Mutations in a minibinder against a DUF5659 domain-containing protein

The binder covered a surface of the DUF5659 domain-containing protein from Bacillota made up of a short stretch near the N terminus, a loop rich in lysine and glutamate, and helices in the C-terminal half of the chain. No assay was performed; all structures and binding outcomes described here were computed.

Target sequence: MDNRKIYSLNLAAYIYKSGMEYTVHKDLEKEGLKYFSFNTDVTEVIEEYKQNRELQDFIRCYKKIKDDIHN

Starting sequence of the 86-residue minibinder: SLEKILKKLLKAKNAEEFEKILDKKKDKLADLVANAKDPEKALKKVLKARNKIIDNMMDDDQEKVIEIISKQIKFIRKKIAEKENQ

A model of the two together, with the target as the first chain:
Amino acid sequence: MDNRKIYSLNLAAYIYKSGMEYTVHKDLEKEGLKYFSFNTDVTEVIEEYKQNRELQDFIRCYKKIKDDIHN
Amino acid sequence: SLEKILKKLLKAKNAEEFEKILDKKKDKLADLVANAKDPEKALKKVLKARNKIIDNMMDDDQEKVIEIISKQIKFIRKKIAEKENQ
């Protein structure tokens, strides 16, 4: 069980794609936020996610397009 | 107005820009919520804006913004409580 609180949908999806399972929780200290908690240590998968330059570039571009079309 | 401040925060592209805007507006934002006709409804607007701000940022910036805005929300709650006791 990993105590790490994951708020990012993109990161949570990446970890989930790797075959890990999660539960969703209300954050008792951060009002109105929810986070994902995964059932195993996700440290290495998170580093893989961060170092995936093509994926990170795509996410950055997606957020720019999403922001521009809604503004 | 509350909406004007929230729109400025929504345009922040990263945690540094978000923090600069919030530092200038934190007292005014809290006063606008606490003095609103319905402070709980005004606070819900802030919470909704927070979720959208976080969603628009890259992961490293999200974590920093979550910590910064959570402190602001606690400050707003304190102001609401102080106003109710006046």

In the starting model, the binder met the target mainly through its third and fourth helices and the loop between them. Each candidate was made from, and compared with, the best design so far, called the template. Mutations always refer to binder positions.

The first candidate combined M58->Y with R77->K and was predicted to weaken binding greatly. In the template, M58 lay in the connecting loop against target I59, R60 and K63, while R77 in helix 4 formed a salt bridge with target E31. The candidate could not be placed reliably on the target. A rigid ring may have fitted less well than methionine, or lysine may have lacked arginine's reach, but the effects could not be separated.

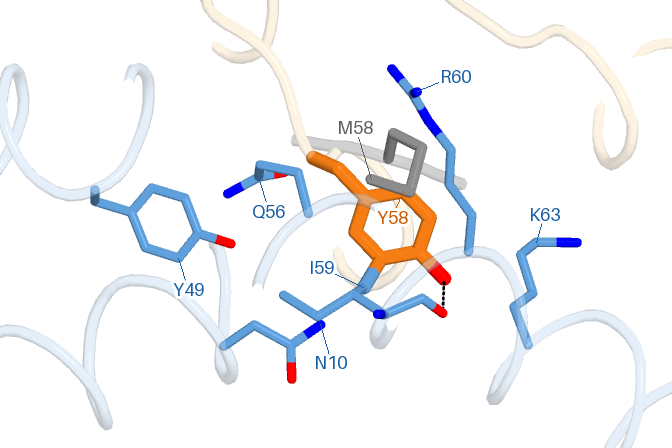
M58->Y near target I59, R60 and K63, with the old side chain in gray, the new one in orange and target residues in blue. In every panel, a dashed line is a polar contact in that particular model; the description keeps to bonds found in a majority of the models.

With D55->H and Q62->S, predicted affinity was far lower. D55 in helix 3 had made a salt bridge with target K66 and a main-chain hydrogen bond to target K63, and Q62 in helix 4 had rested on target S8. The mutations removed a negative charge and shortened a contacting side chain, but no dependable binding mode emerged to show which mattered.

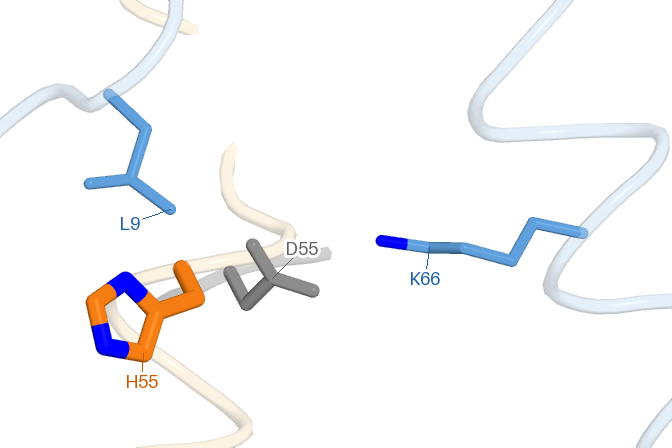
D55->H, superimposed on the template's pose, with target L9 and K66.

N56->P was predicted to be very harmful. The asparagine had only grazed target K63, K66 and D67, yet its replacement left the binder's position uncertain. Proline lacks the amide hydrogen used in helical hydrogen bonding and restricts the backbone, so it may have distorted the end of helix 3 and the following loop.

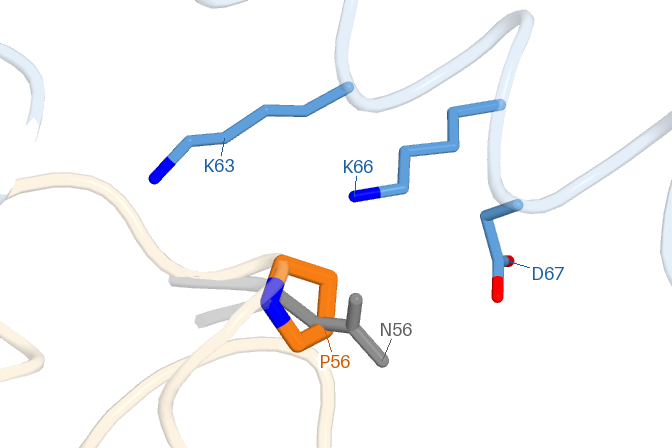
N56->P beside target K63, K66 and D67.

R50->S was predicted to strengthen binding. The arginine, in helix 3, had hydrogen-bonded to the backbone of target E31 and G32 and lain against target L33, whereas serine made no lasting contact. Its neighbours engaged that loop instead: binder L47 met target G32, binder N51 bonded to the G32 backbone, and binder I54 settled on target L33. Binder D55 and M57 lost their bonds to target K63, and D55 its salt bridge with target K66. Removing the long side chain probably let the helix sit more snugly against the loop. This candidate became the template.

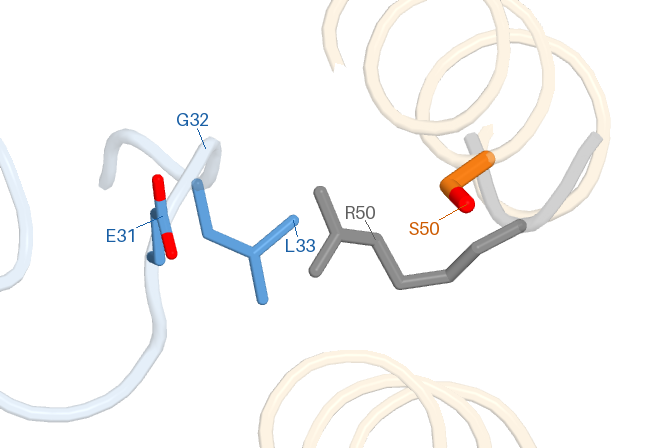
R50->S at target E31, G32 and L33.

The pair L47->E and Q62->M gave a much lower predicted affinity. Binder L47 had lain against target E31 and G32, and binder Q62 against target S8; the new complex was too uncertain for contacts to be assigned. Repulsion between the added glutamate and target E31 was a plausible cause, although this candidate did not isolate it.

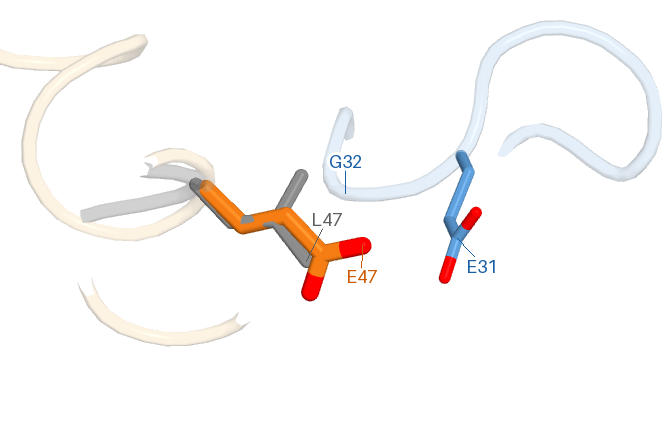
L47->E, overlaid on the template's pose, with target E31 and G32.

Introducing L43->Y and I66->W was predicted to weaken binding severely. Binder L43 had only brushed target E31, but I66 in helix 4 had nestled among target Y7, K30 and L33. No trustworthy arrangement was found for the candidate. Tryptophan may have been too large for that space, though a contribution from the tyrosine could not be excluded.

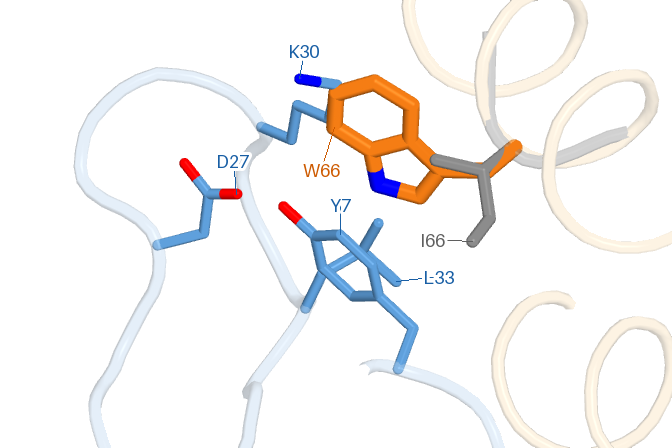
I66->W, superimposed on the template's pose, among target Y7, D27, K30 and L33.

N51->M with I54->K left predicted affinity about the same. At binder position 51, a hydrogen bond to the backbone of target G32 gave way to packing against target L33. At position 54, packing against L33 gave way to a hydrogen bond to the backbone of target Y7. These opposite exchanges may have offset each other, and the template was kept.

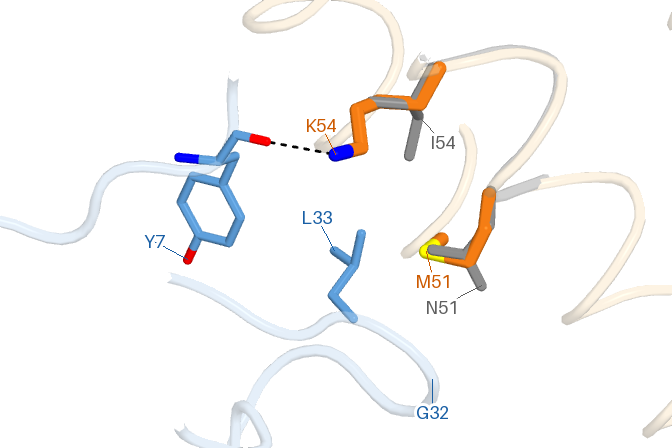
N51->M and I54->K with target Y7, G32 and L33.

L47->Y together with Q62->M was predicted to be helpful. Tyrosine kept leucine's contacts with target E31 and G32 and added a hydrogen bond to E31, while methionine lay against target Y7 as well as S8. Elsewhere, binder N51 gained contact with target L33 and a bond to the backbone of target K34, binder K13 leaned on target D67, and binder I66 lost touch with L33. Neither mutation could be credited alone, and both entered the template alongside R50->S. Because Q62->M had also accompanied L47->E, the comparison favored tyrosine over glutamate beside the acidic target E31.

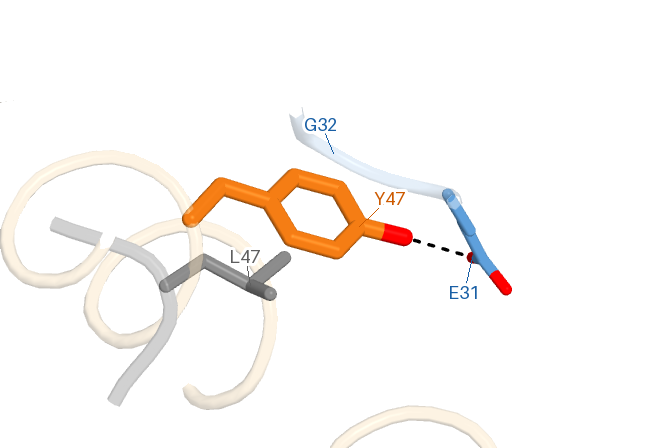
L47->Y next to target E31 and G32.

Predicted affinity fell with M58->D. Methionine had spanned target I59, R60 and K63, but aspartate reached only K63. Although an acid might seem suited to these basic residues, the patch appeared to favor nonpolar contact with the isoleucine and the hydrocarbon stems of the arginine and lysine.

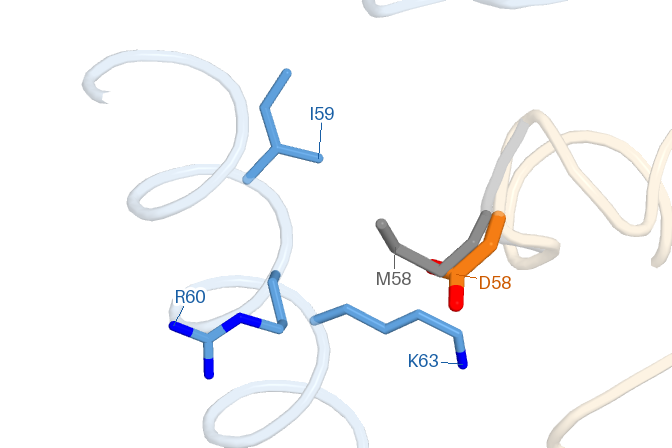
M58->D beside target I59, R60 and K63.

D59->W was predicted to weaken binding sharply. At the start of helix 4, the aspartate had hydrogen-bonded to target S8 and Y49 and rested against Y49. Tryptophan lay instead against target L11, I46 and K50. Binder I54 gained contact with target Y7, but binder K13 and N56 lost main-chain hydrogen bonds to target K63, and K13 left target D67. The new packing apparently could not replace the polar anchor.

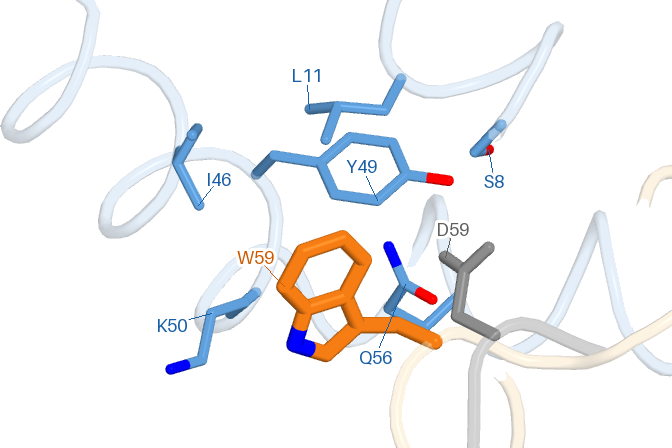
D59->W with target S8, L11, I46, Y49 and K50.

The charge reversal E67->K was predicted to be harmless but brought no clear gain, and it was not retained. The glutamate in helix 4 had formed a salt bridge with target K30, whereas lysine found no stable partner. The bridge therefore seemed to contribute little, as is common for ion pairs exposed to water.

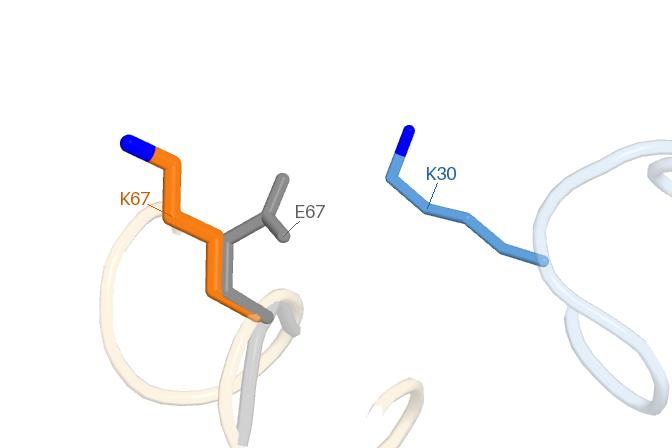
E67->K near target K30.

For D59->T, predicted affinity was far below that of the template. Threonine touched target K50 and made none of aspartate's hydrogen bonds to target S8 and Y49. Binder I54, D55 and N56 picked up contacts with target Y7, L9 and K63, respectively, while binder K13 lost its hold on target K63 and D67, and binder N51 came off target L33. Since a small polar residue and a large aromatic one had both fared badly, the carboxylate's hydrogen bonds were probably what mattered.

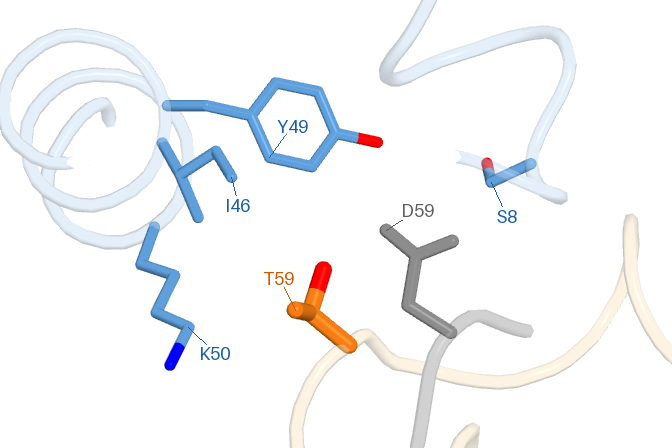
D59->T among target S8, I46, Y49 and K50.

The candidate carrying M58->E and K74->R was predicted to bind more weakly. Like aspartate before it, glutamate kept contact with target K63 but not with I59 or R60. Binder position 74 only skimmed target E29 with either side chain. Lost methionine packing was thus the likelier cause, though the mutations were not tested apart.

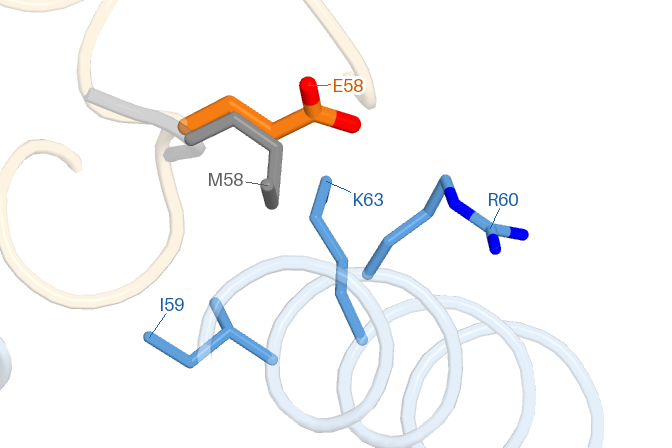
M58->E with target I59, R60 and K63.

K11->L made no appreciable difference to predicted binding and was set aside. This helix 1 position sat at the rim of the interface, where lysine had marginal contact with target N71 and leucine had similarly faint contact with target H70 and N71.

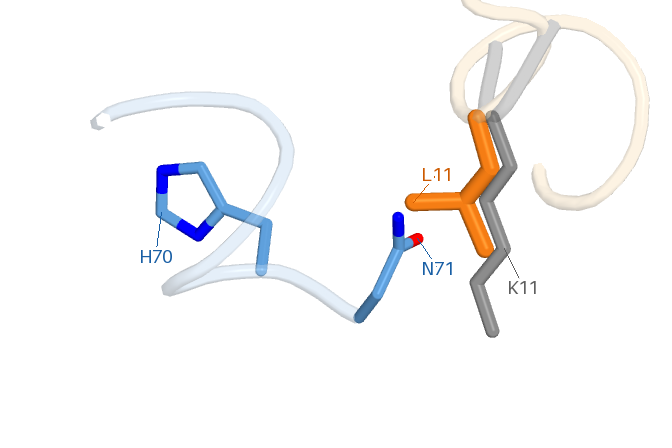
K11->L near target H70 and N71.

D55->M was predicted to be harmful. Both side chains lay against target L9, and the salt bridge between binder E67 and target K30 disappeared. That bridge had already seemed dispensable, so the contacts did not explain the result.

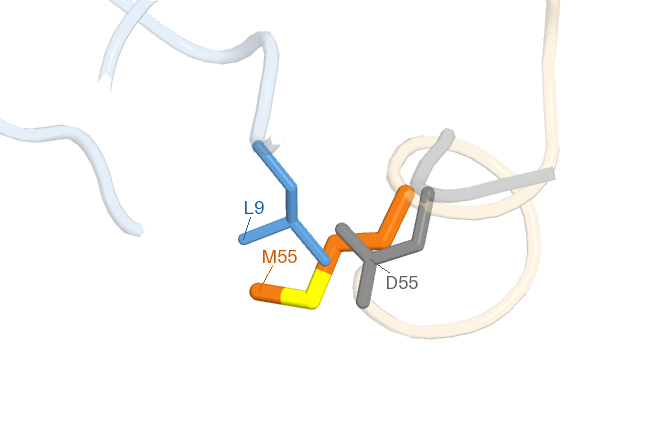
D55->M beside target L9.

Y47->W combined with E67->N was predicted to be roughly neutral. Tryptophan still covered target E31 and G32 but lacked tyrosine's hydrogen bond to E31, and asparagine scarcely reached target K30, the former salt-bridge partner. This suggested that ring packing at position 47 mattered more than the hydrogen bond. Neither mutation was carried forward.

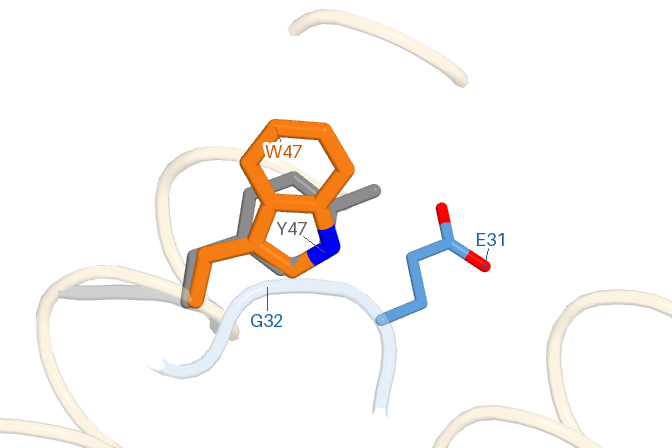
Y47->W at target E31 and G32.

The best design overall carried R50->S, L47->Y and Q62->M. Its interface was modelled with confidence, and its predicted affinity was far higher than that of the starting design.

Final sequence: SLEKILKKLLKAKNAEEFEKILDKKKDKLADLVANAKDPEKALKKVYKASNKIIDNMMDDDMEKVIEIISKQIKFIRKKIAEKENQ

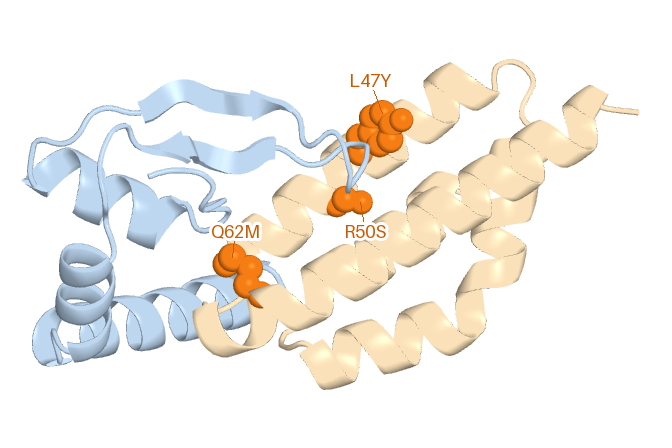
The whole final complex, with the target in pale blue, the binder in pale orange and side chains that differ from the start as orange spheres.

Taken together, the predictions favored a binder anchored by aspartate at position 59, hydrogen-bonded to target S8 and Y49, and by a flexible nonpolar methionine at 58, lying across target I59, R60 and K63. Along the target's E31 to L33 loop, they favored a small residue at binder position 50 and an aromatic ring at 47, the latter in company with methionine at 62 against target Y7 and S8. Aspartate was preferred to methionine at 55 for unclear reasons. Binder positions 11 and 67 tolerated change, as did 51 and 54 when altered together.

The predictions argued against tryptophan or threonine at binder position 59, acidic residues at 58 and proline at 56. With less certainty, because each came with another mutation, they also argued against glutamate at 47, tyrosine at 58 and tryptophan at 66, where the binder's isoleucine rested against target Y7 and K30.